Editing a minibinder against a ureidoglycine aminohydrolase cupin domain

The target was an (S)-ureidoglycine aminohydrolase cupin domain-containing protein from Actinomycetota.

Target sequence, possibly a single domain of the protein: MSNIVRIDTKAELPADPDAPGEYCVTPFFGENEKFFAGIWSADPHSQDFDEYPMDEVCVVLAGKITLTEPGKSPEVFTTGDVFGIKRGTPVNWTQDPGTRKIFVILES

Starting minibinder: SVEKVARNLGFTQLYPFIRRIVRRIGREAGFSEEEIEEVLSDREAVARAYLVFRSLEDPREAIIEVIRAFLEARRRQ

Backbone model:
């Protein structure tokens, strides 16, 4: 495998039997396996995190992601928007049908 | 809790990550590819592996124990 990895934003995203409702390719893992990136989509959902599990940057390619911290106004992200979430953040994640994103994650 | 960690694995792109970690550690510890795939096919075992990974500074031995305990339980069935 080459050390330079293309991440195809138009990739077909296979379903994962172990993660129902998620569709994902993760073509890049860094030398530090805790640093990885790919393309993700999922069925529409709303999920509360007491502590977001990792540092993550997302680039929204399609759809809408709404992030709401406790006691704060919702933040809405659509096509072309970029956002980051710090590990440990209490947050609600809500997304519409047809949402697709680039993700870049540092797991601790 | 294990239940909270298992929920946090959903919709977070962490399954490919933790599967990669379990494969690497399992191979280094001498488990066969078949044994590793058995562990990876069980969501609870994967969630336990992720829990120890994020809870410990050096999770290697704890992940080996997750693999070993799972396989021992399988042999008794």

Every structure and binding outcome here was predicted by computer modelling, and none was measured.

Candidate 1. The edit I21→A shortened a side chain in binder helix 2 that had rested against the target's E33. It made predicted binding weaker, and the starting design remained the parent sequence, the one on which the next edits were made. The variant could not be placed reliably on the target, so its contacts were unknown. Isoleucine can cover the nonpolar stretch of a glutamate side chain, and alanine was probably too short to do so.

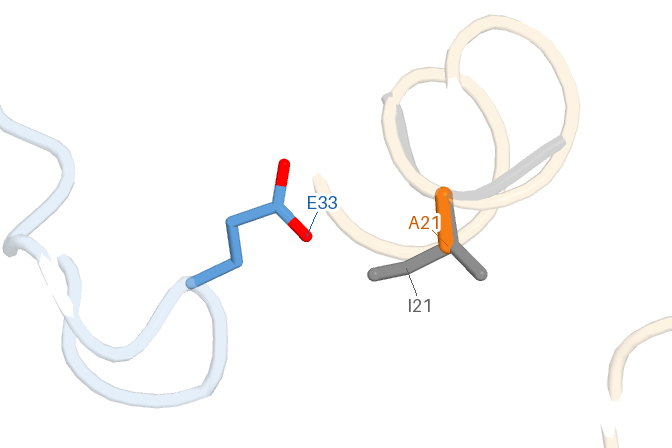
The I21→A variant laid onto the parent sequence's pose, with the old side chain in gray, the new one in orange and the target's E33 in blue. Here and below, any dashes link polar atoms that lie close in one sampled model; the text goes by what most predictions agree on, which may be fewer bonds.

Candidate 2. L14→F put an aromatic ring in helix 2, where the leucine had packed against the target's P53 and M54. The predicted effect on binding was detrimental, and the edit was dropped. No dependable bound arrangement emerged. Both residues are hydrophobic, so the likely problem was shape: a broad, rigid ring may not have fitted the space that leucine filled.

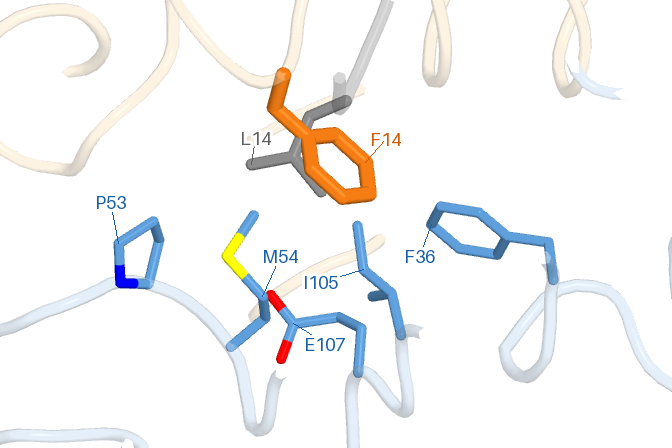
L14→F, shown with the target's F36, P53, M54, I105 and E107.

Candidate 3. This candidate combined K4→R in helix 1, F11→K in the following loop and Q13→P at the start of helix 2. K4 had formed a salt bridge with the target's D50. F11 had lain against the target's E22, W40, A42 and H45, with a backbone hydrogen bond to E22. Q13 had touched the target's W40, F103 and I105 and hydrogen-bonded to its K101. In the model, the edits appeared to boost binding, and the variant became the parent sequence. R4 paired with both D50 and E51 of the target. K11 gave up the target's W40 and A42 but kept E22 and H45 and bonded to the backbone of its P20, while P13 sat against the target's W40, K101, F103 and I105. Nearby, binder P16 gained contact with target C24, and binder T12 lost contact with target P53. Arginine's broad charged group plausibly suited the adjacent acids, and proline may have steadied the helix's first turn against a largely nonpolar patch, but no edit could be credited alone.

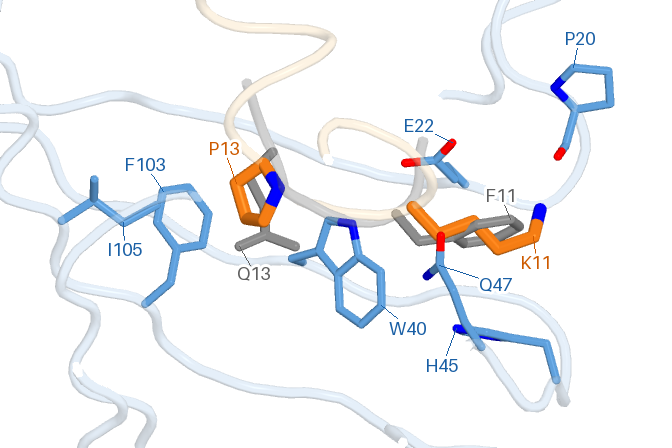
Q13→P and F11→K among the target's P20, E22, W40, H45, Q47, F103 and I105.

Candidate 4. K11→A trimmed the loop residue that had reached the target's P20, E22 and H45, and F53→R replaced a helix 4 ring lying on the target's K34 and E107. Predicted target engagement was reduced relative to the parent sequence, so neither edit was kept. A11 retained the backbone bond to target E22 and the contact with H45, but lost the P20 bond and the packing on E22. R53 formed a salt bridge with target E107 and left K34, while binder Y50 lost its hydrogen bond to E107. The new charge pair apparently did not repay these losses, though either edit could have been responsible.

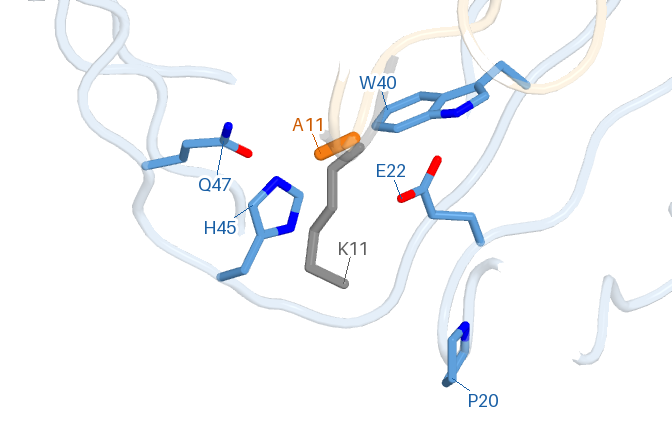
K11→A, with the target's P20, E22, W40, H45 and Q47.

Candidate 5. The edits were N8→V, K11→R and L14→H. N8, in helix 1, had hydrogen-bonded to the backbone of target E51. K11 had met the target's P20, E22 and H45, and L14 had nestled against its F36, P53 and M54. Of the two designs, the better predicted binder was by far the parent sequence, which stayed in place. The model found no trustworthy placement for the variant. A polar histidine on a hydrophobic patch was one plausible cause, and valine's lack of side-chain hydrogen bonding was another.

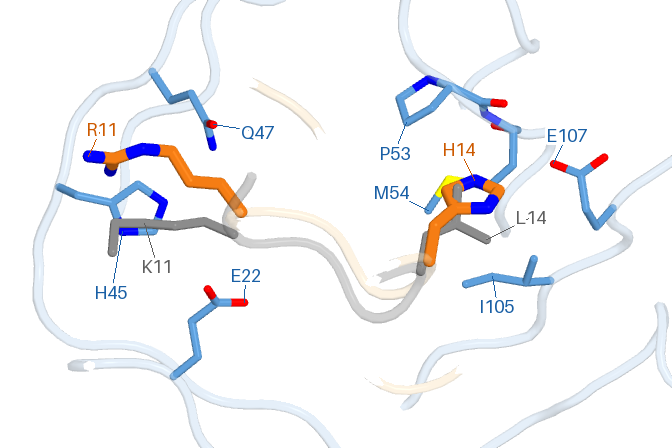
L14→H and K11→R laid onto the parent sequence's pose, near the target's E22, H45, Q47, P53, M54, I105 and E107.

Candidate 6. N8→D swapped an amide for an acid of similar size, at the helix 1 position that had bonded to the backbone of target E51. The edit made modelled binding weaker and was discarded. D8 touched the target's F49, lacked the E51 bond and lay close to the target's D50. Aspartate's side chain cannot donate a hydrogen bond as asparagine's does, and repulsion from D50 probably added to the cost.

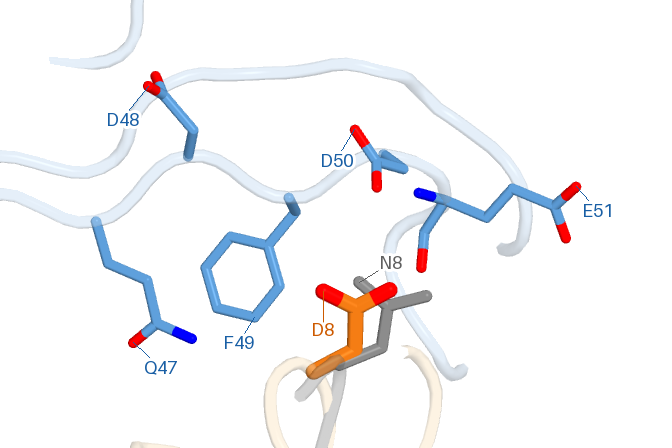
N8→D beside the target's Q47, D48, F49, D50 and E51.

Candidate 7. G10→H added a side chain to a loop residue that had made a backbone hydrogen bond to target Q47. Its computed effect on binding was about neutral, and the parent sequence was retained. H10 kept that bond, while binder K11 gained contact with target Q47 and binder T12 with target P53. The ring found no partner of its own, which suggested that this position worked mainly through its backbone.

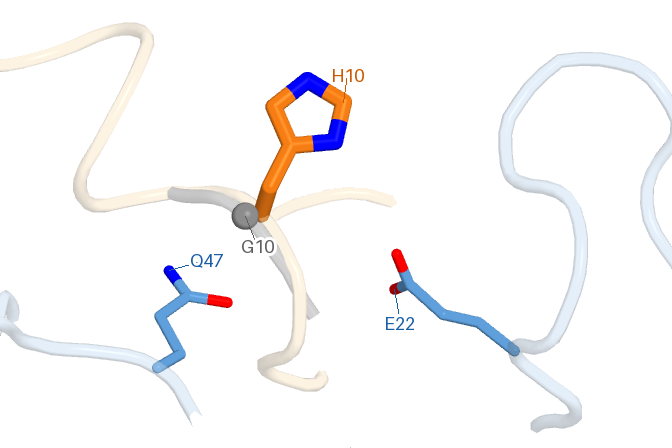
G10→H, with the target's E22 and Q47.

Candidate 8. R4→L, L14→A and R19→V were made together. R4 had formed salt bridges with the target's D50 and E51, and L14 had packed against its F36, P53 and M54. R19, in helix 2, had paired with the target's D16 and D18. The edits appeared to compromise predicted binding severely, and none was carried forward. The variant had no reliable bound structure. Removing charge pairs while shrinking a hydrophobic side chain probably took away too much at once, but the cost of each edit could not be separated.

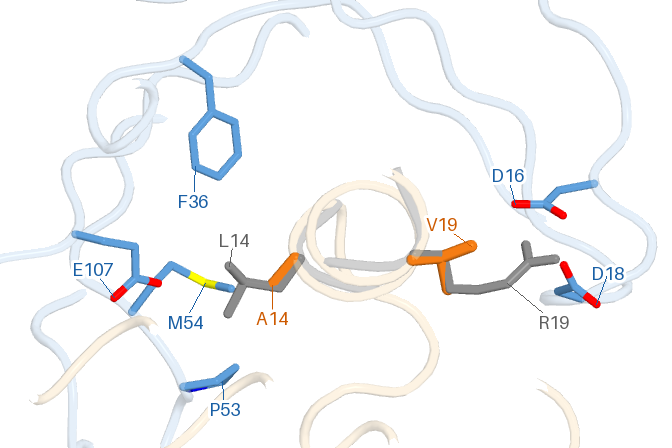
L14→A and R19→V, with the target's D16, D18, F36, P53, M54 and E107.

Candidate 9. F17→H placed a smaller, polar ring in helix 2, where phenylalanine had touched the target's F29 and F36. Between the parent sequence and this variant, the better predicted binder was the variant, which became the new parent sequence. H17 kept both aromatic contacts and added a hydrogen bond to the backbone of target E33. In binder helix 4, F53 gained packing on target E33 and a backbone bond to target K34, and R54 met target E107. Histidine probably suited this site because it could lie against aromatic residues while satisfying a nearby backbone group.

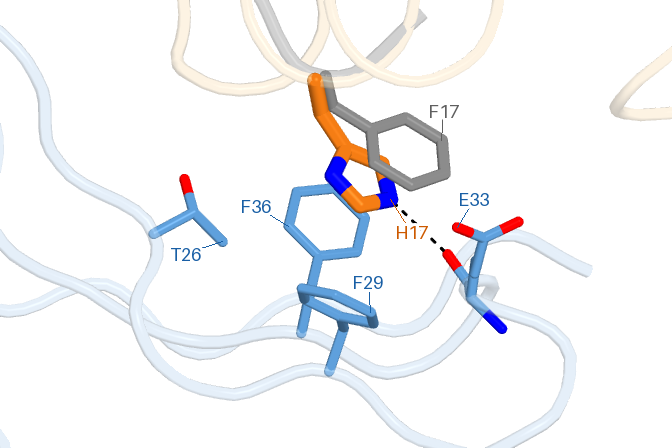
F17→H among the target's T26, F29, E33 and F36.

Candidate 10. G10→S and K11→N changed neighbouring loop residues. In the model of the current parent sequence, G10 had only grazed the target's E22 and Q47, while K11 had rested on its E22 and H45 and made a backbone bond to Q47. The predicted effect on binding was favorable, and both edits were carried forward. S10 made a backbone bond to target Q47. N11 touched the target's E22 and H45 and hydrogen-bonded to Q47, with a backbone bond to E22. Elsewhere, binder R7 bonded to target Q47 and binder R43 engaged target D18 and E22, although binder T12 and P13 lost some packing. Short polar side chains may have helped the loop align its hydrogen-bonding groups with the target's strands, but neither edit was tested alone.

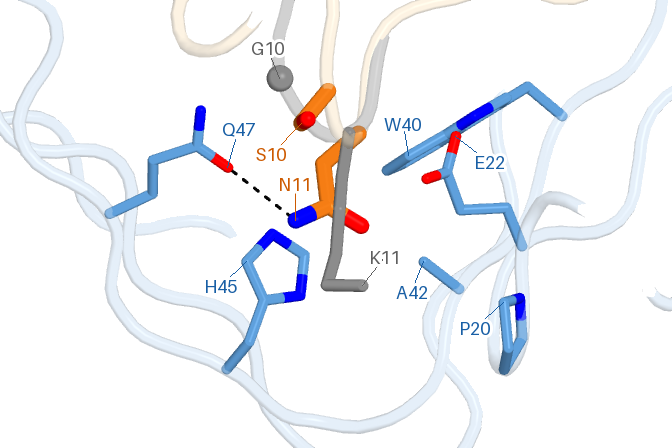
K11→N and G10→S, with the target's P20, E22, W40, A42, H45 and Q47.

Candidate 11. R19→L removed a helix 2 charge that had formed salt bridges with the target's D16 and D18, from a side chain that had also lain against D18. In the model, the edit appeared to boost binding, and it entered the parent sequence. L19 kept only the packing on target D18. Binder T12 gained a backbone bond to target E22 and contact with Y52, and binder R4 packed on target E51, while binder R43 lost its links to target D18 and E22. The local contacts did not readily explain the gain. Binder R23 paired with target D16 and D18 in this variant, so the charge at position 19 may have been dispensable.

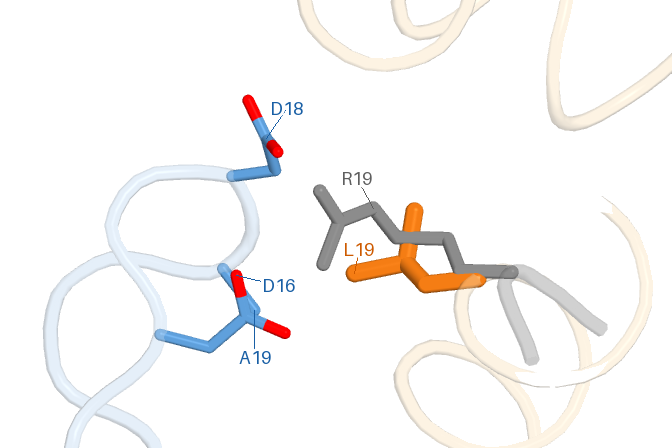
R19→L beside the target's D16, D18 and A19.

Candidate 12. A49→S and Y50→F both fell in helix 4. A49 had no consistent contact with the target, whereas Y50 had packed on target E107 and hydrogen-bonded to it and to the backbone of target P53. Predicted engagement was comparable to that of the parent sequence, which was left unchanged. S49 likewise found no steady partner. F50 kept the packing without the hydrogen bonds, and binder R54 now bonded to the P53 backbone and formed a salt bridge with E107. That arginine may have compensated for the missing hydroxyl.

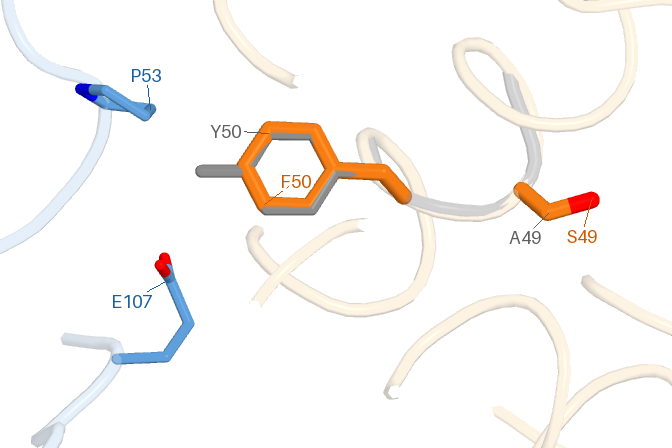
Y50→F and A49→S, with the target's P53 and E107.

Candidate 13. L19→Y and R23→N altered helix 2, where L19 had touched target D18 and R23 had formed salt bridges with target D16 and D18. Together they made computed binding weaker and were set aside. Y19 packed on D18 and hydrogen-bonded to it, but N23 made no lasting contact, and binder T12 lost its hold on the target's E22, Y52 and P53. With neither position positively charged, the target's acidic loop may have lacked a counter-charge, although the bulkier tyrosine could also have shifted the binder.

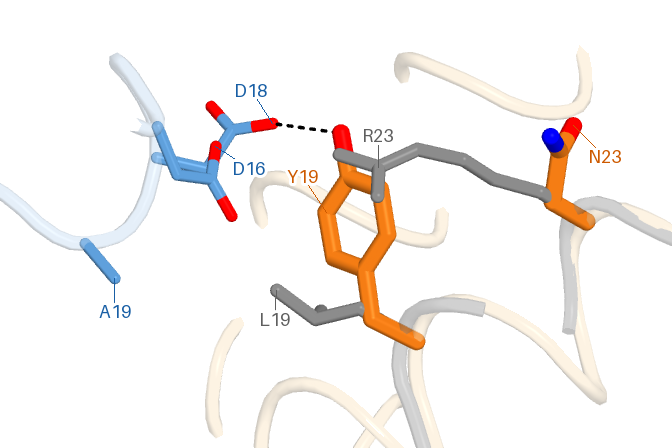
L19→Y and R23→N near the target's D16, D18 and A19.

Candidate 14. This candidate carried R7→L in helix 1, E37→D in helix 3 and F53→I in helix 4. R7 had made a backbone bond to target Q47, and E37 had sat near the like-charged target D18. F53 had spread across the target's E33, K34 and E107, with a backbone bond to K34. Of the two designs, the parent sequence was predicted to be much the better binder, and it was kept. L7 preserved the backbone bond and D37 stayed near D18, but I53 scarcely reached K34. Binder L56 also lost its backbone bond to target K34, and binder R4 let go of target E51. These changes pointed toward loss of the flat ring at position 53, without isolating it as the cause.

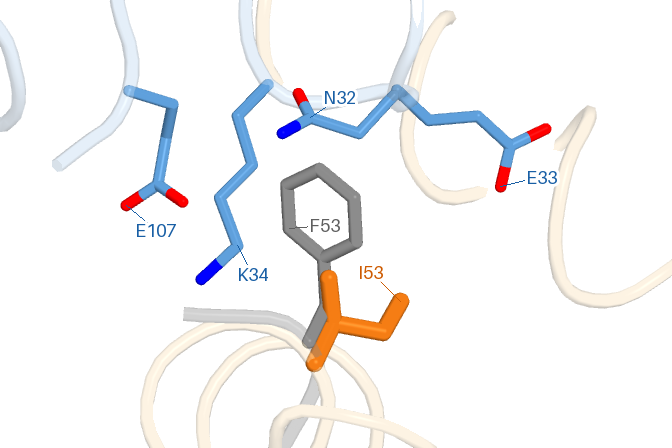
F53→I, with the target's N32, E33, K34 and E107.

Candidate 15. The edits were T12→W, R24→N and E57→T. Loop residue T12 had fitted against the target's F49, Y52, P53 and M54, with a backbone bond to its E22. R24, in helix 2, had paired with target E33, and E57, in a later loop, had only brushed target N32 and K34. The predicted effect on binding was strongly detrimental, and the edits were dropped. No bound pose could be assigned with confidence. Tryptophan may have been too large for threonine's closely surrounded site, and removing the charge facing E33 may have compounded the problem.

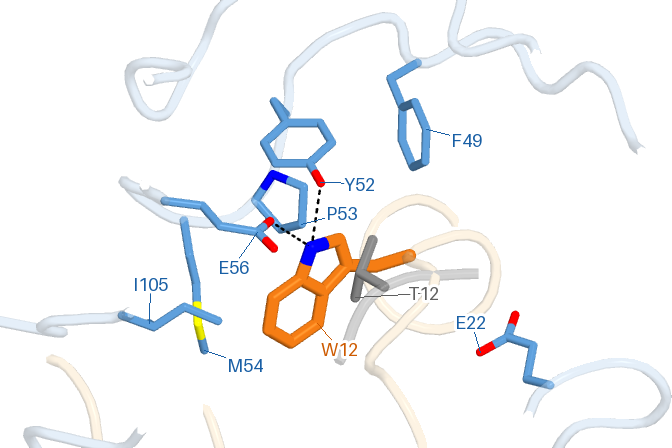
T12→W among the target's E22, F49, Y52, P53, M54, E56 and I105.

Candidate 16. N8→Y enlarged the helix 1 residue that had by now hydrogen-bonded to target D50 as well as to the backbone of target E51. In the model, the edit appeared to compromise binding, and it was not adopted. Y8 lay on target F49 and made neither bond. Binder R4 lost its packing on target E51, and binder T12 lost the target's Y52 and P53. As with aspartate, touching F49 seemed a poor exchange for the amide's hydrogen bonding.

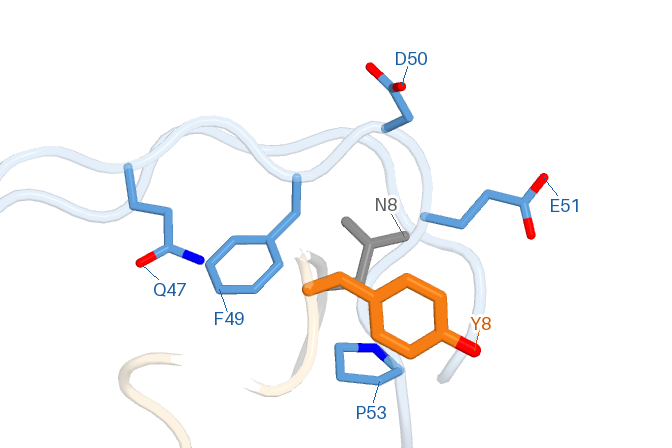
N8→Y beside the target's Q47, F49, D50, E51 and P53.

The best design overall was candidate 11, which differed from the start by K4→R, G10→S, F11→N (by way of lysine), Q13→P, F17→H and R19→L. It was predicted to bind far better than the starting design, and its interface was modelled with confidence.

Final sequence: SVERVARNLSNTPLYPHILRIVRRIGREAGFSEEEIEEVLSDREAVARAYLVFRSLEDPREAIIEVIRAFLEARRRQ

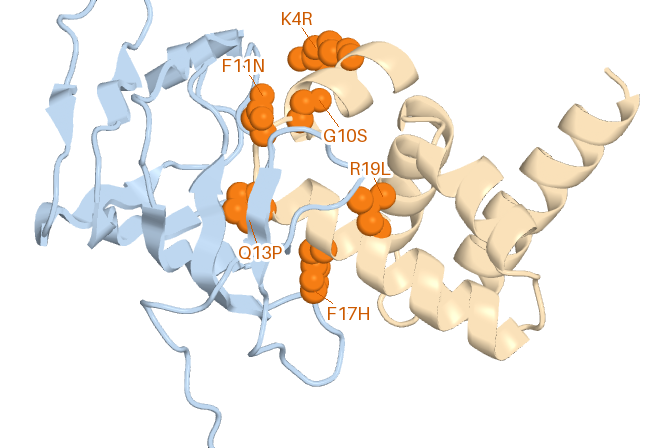
The whole final complex, with the target in pale blue, the binder in pale orange and the side chains that differ from the start as orange spheres.

The predictions favored compact side chains at binder positions 12 to 14, with threonine, proline and leucine covering the target's nonpolar surface around F36, W40, F49, P53, M54, F103 and I105. Around them, they favored hydrogen-bonding binder residues: N8 toward target D50 and E51, S10 and N11 as a pair toward target E22 and Q47, and H17 toward the backbone of target E33. The target's acidic loops were met by binder arginines at positions 4, 23 and 24, although these were only ever edited alongside other positions. More positive charge was not always preferred, since leucine outperformed arginine at position 19. The predictions also favored keeping binder I21 against target E33 and, less certainly, the ring of binder F53 across target K34 and E107.

Binder position 10 tolerated histidine, and positions 49 and 50 together tolerated serine and phenylalanine, without predicted gain. The clearest choices to avoid in the binder were aspartate or tyrosine at position 8, phenylalanine at 14 and alanine at 21. On the weaker evidence of combined edits, the predictions also disfavored a bulky residue at 12, a small or polar one at 14, loss of the ring at 53, and leaving both 19 and 23 uncharged.